Side-chain requirements for a nanobody against a Solirubrobacter receiver domain

A binder at this site faces a problem of mixed chemistry. A strongly acidic loop leads into a strand bearing aromatic side chains, and beside them lies a helix that presents both an arginine and small nonpolar residues. One surface must accommodate opposite charges while covering the hydrocarbon between them. The target is a response regulator receiver domain-containing protein from Solirubrobacter, and the binder is a nanobody of 123 residues.

Target sequence: MPELPSALVVDDDPVSLMLLSAWATGAGLKPATATDGLQAHRILLSGLKPAVIVTDIEMPKLDGHALIKRVRENVALSTIPVIVVSSQPPEDEHEADHWFGKGDSARVTSVLRAVAAAAG

Starting nanobody sequence: QVQLVESGGGLAKPGGSLRLSCVATGTLDNINSAGWYRQAPGKDRELVAEIILLSVLHYADSVKGRFTISRDDAKNAVYLQMSDLKSEDTAVYYCNIASRSGRPGSIRIRLYWGQGTRVTVSS

The predicted pose of the binder on its target:
Amino acid sequence: MPELPSALVVDDDPVSLMLLSAWATGAGLKPATATDGLQAHRILLSGLKPAVIVTDIEMPKLDGHALIKRVRENVALSTIPVIVVSSQPPEDEHEADHWFGKGDSARVTSVLRAVAAAAG
Amino acid sequence: QVQLVESGGGLAKPGGSLRLSCVATGTLDNINSAGWYRQAPGKDRELVAEIILLSVLHYADSVKGRFTISRDDAKNAVYLQMSDLKSEDTAVYYCNIASRSGRPGSIRIRLYWGQGTRVTVSS
Repeated sequence: MPELPSALVVDDDPVSLMLLSAWATGAGLKPATATDGLQAHRILLSGLKPAVIVTDIEMPKLDGHALIKRVRENVALSTIPVIVVSSQPPEDEHEADHWFGKGDSARVTSVLRAVAAAAG
Repeated sequence: QVQLVESGGGLAKPGGSLRLSCVATGTLDNINSAGWYRQAPGKDRELVAEIILLSVLHYADSVKGRFTISRDDAKNAVYLQMSDLKSEDTAVYYCNIASRSGRPGSIRIRLYWGQGTRVTVSS
């Protein structure tokens, strides 16, 4: 039987990371976690092919904007959907597929379910 | 240069209906998501309804069963059908569109906001 599609969940706050992981699991995704953009980027380069990346913006070492830029610039990764979940509002222009606030659990979960369904 | 033009606001009686329209002028890339927000005097702006991609719908609890969002991509338009209006629905309503452009590997999302259309439900 095929394995559940993965979600790469990135947040430097351990409570947020736990909540985002639970949302991904509830949406039918297998979470892989990272505490900053550099760790996330290493996981992607190691061969993980997630169905979605869920990332905060303000993180140490490599922030969410820089992570998204690296994902978009790498042909092997560039089409992976990226969802931002951040206390920061979006700018007028960005490279994430979707941008939500930390309080947007229902909206985030709905999109994660749609992504999980498309991957299966 | 893209501008969003809202229309369909105005004065309504409790229990009445209004249909808000939001039409993009100029050349708009594909709609990635679209939504309606509202702001009552002295309150923060709140999400009312949205369509993400083609089919992911979300409504604020206060409007479920009364409001319906829809989109017409051929016209670059987004609509909000409001039924069973209540005084609590009085607000300025803003259209928001996130357009998606670029090739795989060069995706760009651009956010557009309308100027707002006022809805007043008489008390």

All structures and binding effects described here are computed, and none is measured. Residues are numbered sequentially along each chain, without an antibody numbering scheme. Every substitution is made in the nanobody, and each variant is compared with the working design, the best one up to that point.

In the starting model, CDR3 runs along the target's acidic loop from D92 to D97. CDR2 covers the target's strand residues H98 and F100 and the neighbouring helix, where binder E50 forms a salt bridge with target R107.

If we introduce R110K in CDR3, the prediction is looser binding. The arginine lies against target E93, whereas the lysine only grazes D92 and E93. Elsewhere, binder S33 and I52 gain contact with target H98, and binder L53 shifts from H98 to D97. Since the charge is conserved, the loss may reflect the reach and flat shape of the guanidinium group. The starting design is retained.

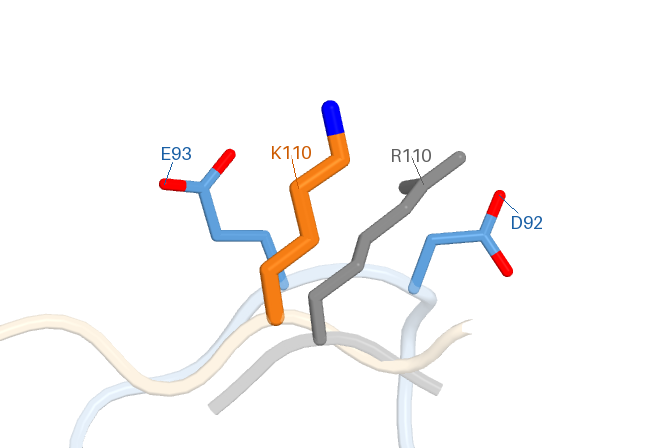
R110K beside target D92 and E93, with the old side chain gray, the new one orange and the target's residues blue. Throughout, dashed lines are the polar contacts of just the one model drawn; the text goes by what most predictions agree on, which may be fewer bonds.

The CDR3 pair P104T and I109L greatly weakens predicted affinity. P104 only brushes target S78 and T79, while I109 rests against target H94 and shares a backbone hydrogen bond with it. The variant cannot be placed reliably on the target, so its new contacts are unknown. Losing either the rigid proline or the β-branched isoleucine could disturb the loop, and neither substitution is kept.

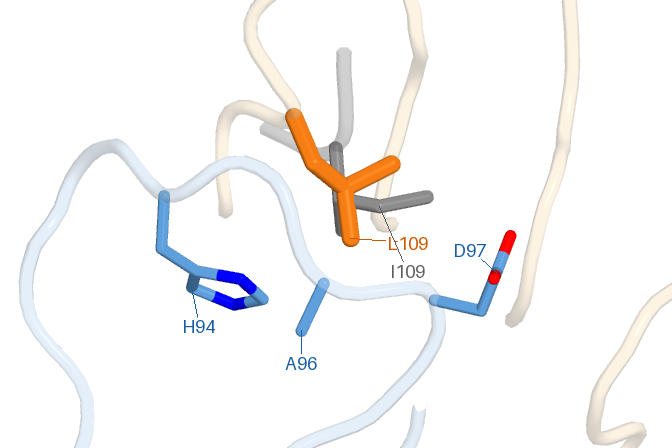
I109L with target H94, A96 and D97.

The variant combining E50T and L53H in CDR2 is classed by the model as strongly affinity-lowering, and is set aside. It removes the carboxylate that pairs with target R107 and puts a polar ring where leucine meets target H98. No dependable binding geometry emerges. The lost salt bridge is a plausible cause, but its effect cannot be separated from that of the histidine.

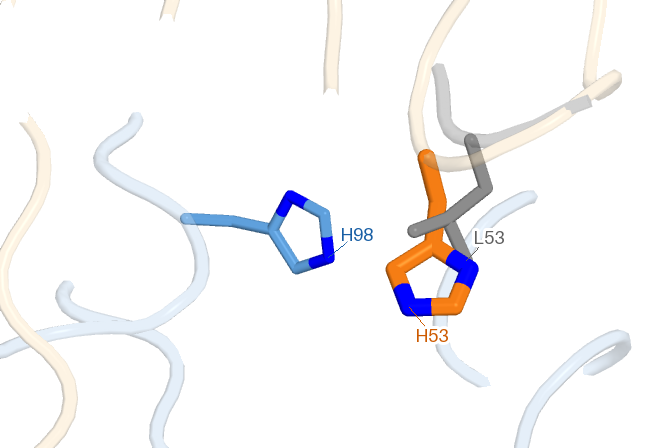
L53H near target H98, with the variant laid onto the earlier design's pose.

By the model's reckoning, I109G is a far weaker binder than the working design, which stays unchanged. The complex is again too uncertain to describe. Glycine could in principle keep the backbone hydrogen bond to target H94, so the isoleucine side chain probably matters, either by covering H94 or by holding the backbone in shape.

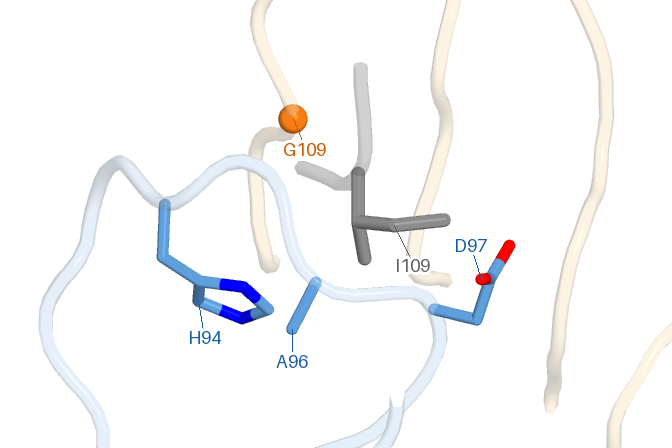
I109G with target H94, A96 and D97.

With the working design as the baseline, I52F and V56A in CDR2 together raise predicted affinity. I52 contacts target F100 and V111, and the phenylalanine extends this to H98 and R107. Position 56 moves from target S110 to V111. Binder L53 adds contacts with target D97 and V111 and a backbone hydrogen bond to H98, while binder L111 leaves target P90. An aromatic ring seems suited to this junction of strand and helix, and alanine may let the loop settle closer, but the credit belongs to the pair. Both substitutions are carried forward.

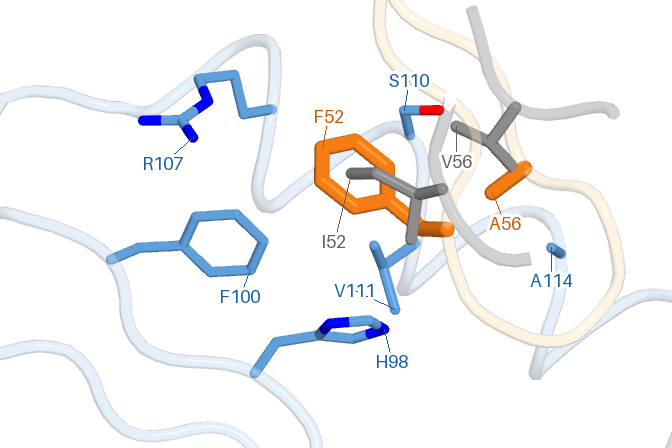
I52F and V56A among target H98, F100, R107, S110, V111 and A114.

If we next introduce F52E, much looser binding is expected. The ring's contacts with target H98, F100, R107 and V111 give way to no credible docked arrangement. Although R107 might offer a partner for the charge, burying a carboxylate beside F100 and V111 probably costs more than that pairing could return. F52 stays.

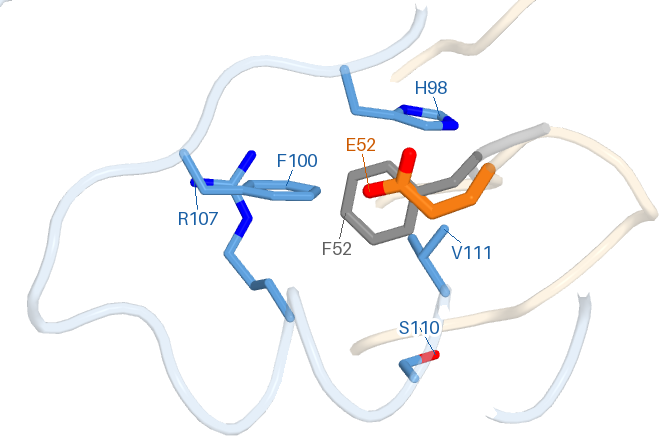
F52E with target H98, F100, R107, S110 and V111.

L53F leaves predicted affinity about as it is. Phenylalanine keeps the leucine's contacts with target D97, H98 and V111, along with the backbone hydrogen bond to H98, and also reaches P81 and V115. There is evidently room for a ring, but the wider contact brings no clear gain, and leucine is retained.

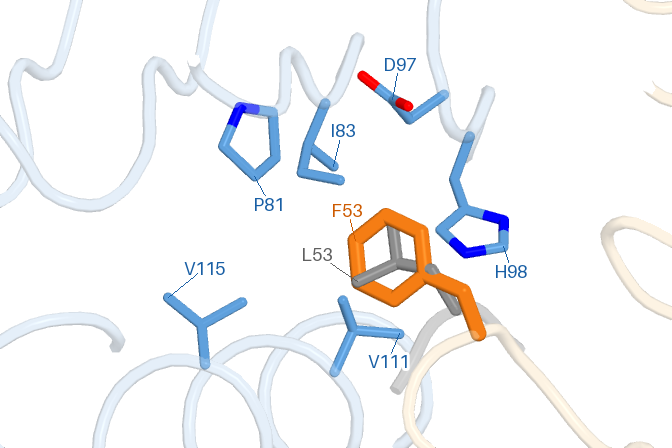
L53F among target P81, I83, D97, H98, V111 and V115.

The neighbouring substitution L54I is scored by the model as strongly affinity-lowering. Leucine lies along the target helix at A114, V115 and A118, and isoleucine falls short of A118. Binder L53 also loses target V111, and a salt bridge that binder R110 makes with target E93 in the working design disappears. Branching nearer the backbone may fit this helix poorly enough to shift the whole nanobody. L54 stays.

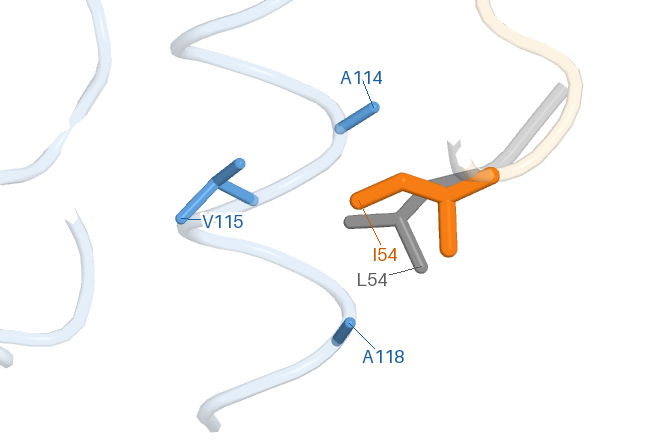
L54I against target A114, V115 and A118.

The model judges the variant with R100N and R108N in CDR3 a weaker binder than the working design. R100 forms a salt bridge with target D97, despite the like charge of target R72 nearby, and R108 forms one with target E93. N100 makes no persistent contact, while N108 touches E93 without a charge to pair with it. The acidic loop appears to favor cationic partners, though the share of each arginine is unresolved. Both arginines remain.

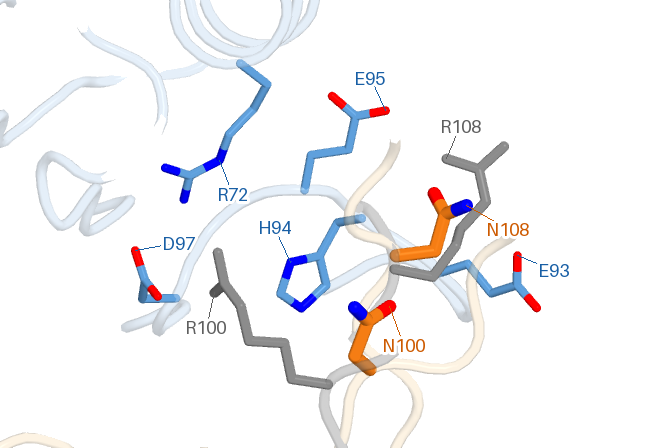
R100N and R108N with target R72, E93, H94, E95 and D97.

Relative to the working design, A56G sharply lowers computed affinity. Alanine touches target V111, whereas glycine barely meets S110 and A114. The interface also rearranges: binder F52, P104 and G105 gain contacts with target S110, V75 and S78, respectively, but binder L53 loses V111 and binder R110 loses its salt bridge to E93. So large an effect from a methyl group suggests that glycine loosens the CDR2 turn. Alanine is kept.

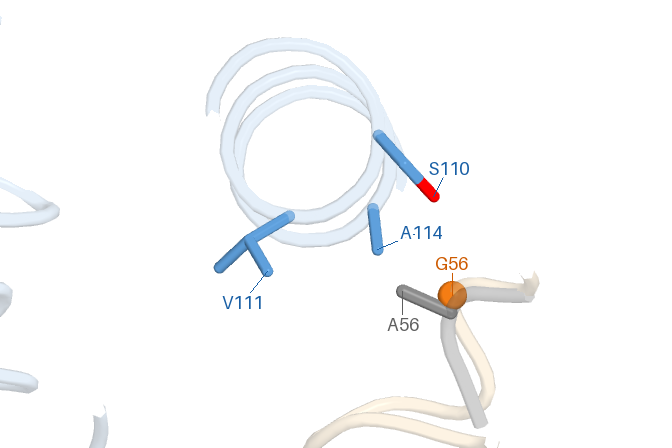
A56G beside target S110, V111 and A114.

If we introduce L53Y, the model anticipates looser binding. Tyrosine keeps the backbone hydrogen bond and contact with target H98 and reaches P81 and V115, but gives up D97 and V111. Binder L54 also loses target A118. Because phenylalanine is tolerated here, the hydroxyl is the likely difficulty, perhaps displacing the ring in largely nonpolar surroundings. The working design is unchanged.

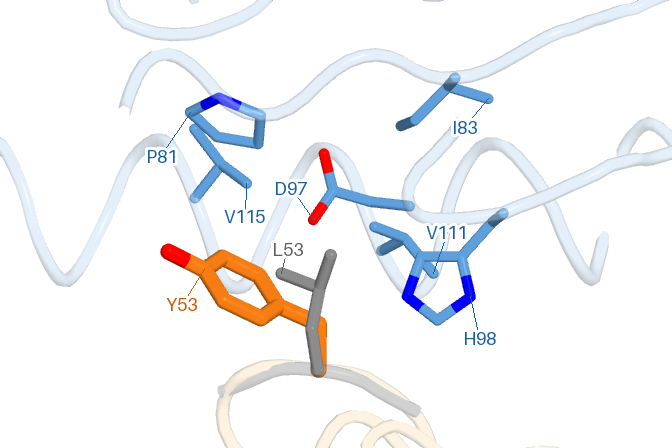
L53Y among target P81, I83, D97, H98, V111 and V115.

H58Y in CDR2 improves predicted affinity for the target. Histidine lies against target R107, and tyrosine preserves that contact while extending to A106. The larger ring probably covers more of the helix, and its electron-rich face is a suitable neighbour for arginine. Y58 joins the working design.

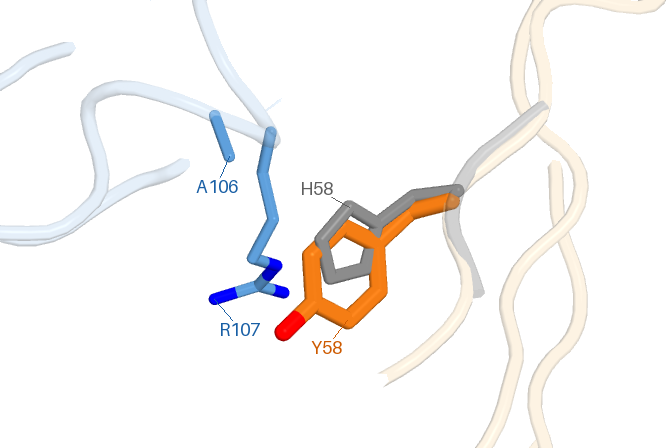
H58Y beside target A106 and R107.

Variant L53I comes out of the calculation as affinity-enhancing and is carried forward. Isoleucine keeps the backbone hydrogen bond to target H98 and the contacts with H98 and V111, but drops D97, and binder A56 no longer touches V111. The contacts do not explain the gain. One possibility is that β-branching steadies the backbone where it meets the target strand.

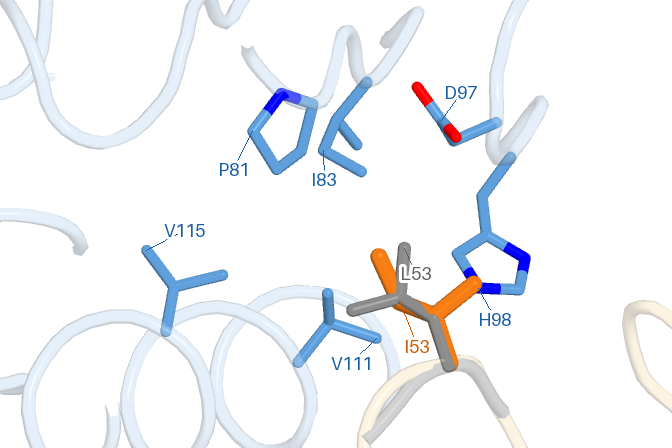
L53I among target P81, I83, D97, H98, V111 and V115.

By the model's estimate, the variant with F52D and I53N binds far more weakly than the working design. Polar groups replace the side chains that cover target H98, F100 and V111, and the prediction settles on no trustworthy complex. This agrees with F52E in suggesting that the patch needs nonpolar cover, although the asparagine's own effect is unknown. Both substitutions are discarded.

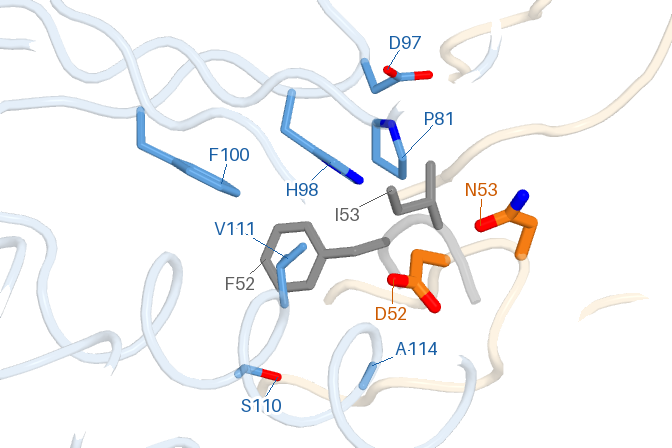
F52D and I53N with target P81, D97, H98, F100, S110, V111 and A114.

Against the same baseline, S33I in CDR1 combined with Y58S greatly lowers predicted affinity. I33 makes fuller contact with target H98 than serine does, but S58 leaves R107 and only skims A106 and S110. Binder framework residue L47 also loses target R107, binder I107 loses target R72, and binder R100 trades its D97 salt bridge for a hydrogen bond to the backbone of target A96. New contacts from binder A56 and G105 to target V111 and E95 do not compensate. Uncovering R107 is a reasonable explanation, but I33 may contribute, and neither substitution is kept.

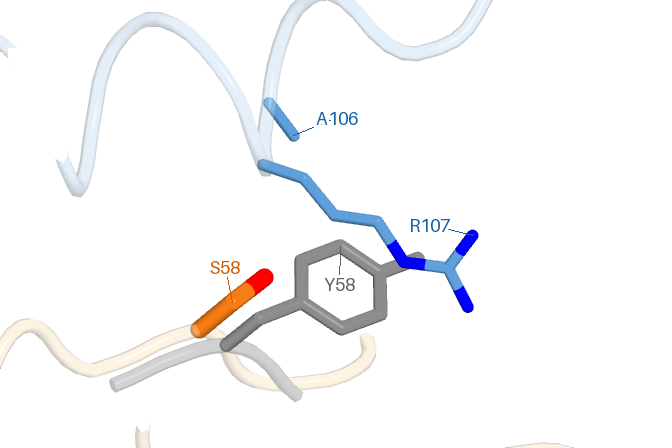
Y58S beside target A106 and R107.

If we introduce P104G, binding is predicted to hold roughly steady. The proline has no lasting target contact in the working design, and glycine only grazes target R72. Binder G105 gains a backbone hydrogen bond with R72, and binder I53 reaches target P81 and D97, without clear benefit. This part of CDR3 appears tolerant of flexibility, and the working design keeps its proline.

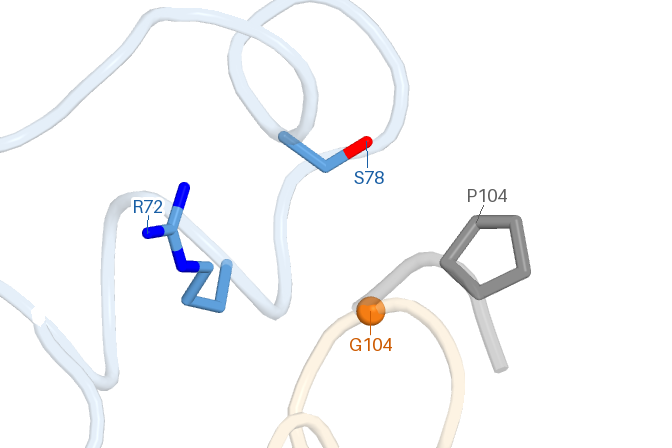
P104G near target R72 and S78.

The best design overall therefore carries I52F, L53I, V56A and H58Y, all in CDR2. It is predicted to bind far better than the starting nanobody, and its interface is modelled with confidence.

Final nanobody sequence: QVQLVESGGGLAKPGGSLRLSCVATGTLDNINSAGWYRQAPGKDRELVAEIFILSALYYADSVKGRFTISRDDAKNAVYLQMSDLKSEDTAVYYCNIASRSGRPGSIRIRLYWGQGTRVTVSS

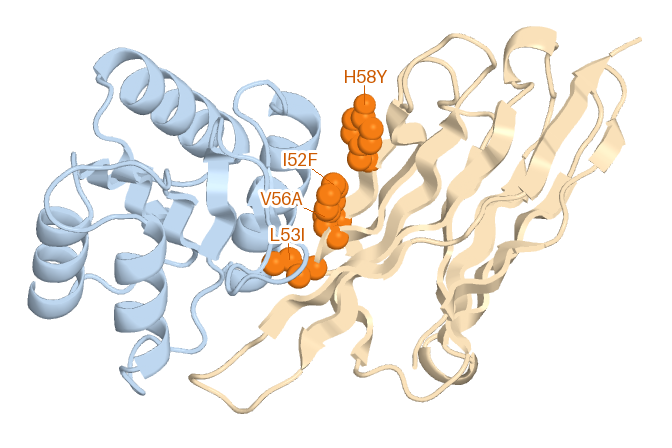
The whole final complex, with the target pale blue, the binder pale orange and the side chains that differ from the start shown as orange spheres.

The predictions favor a binder that covers the target's strand and helix with closely fitted nonpolar side chains. Phenylalanine at binder position 52 spans target H98, F100, R107 and V111. Isoleucine at 53 sits beside it with a backbone hydrogen bond to H98, leucine at 54 reaches along the helix to A118, and alanine suits 56. Target R107 is best accompanied by tyrosine at binder position 58, with binder E50 and L47 also in contact. Along the acidic loop, the models favor arginines at binder positions 100, 108 and 110, facing target D97 and E93, and isoleucine at 109, whose backbone pairs with target H94 as that of binder L111 does with D92. They disfavor acidic residues at binder position 52, tyrosine at 53, isoleucine at 54, glycine at 56 or 109, lysine at 110, and the joint loss of the charges at 100 and 108.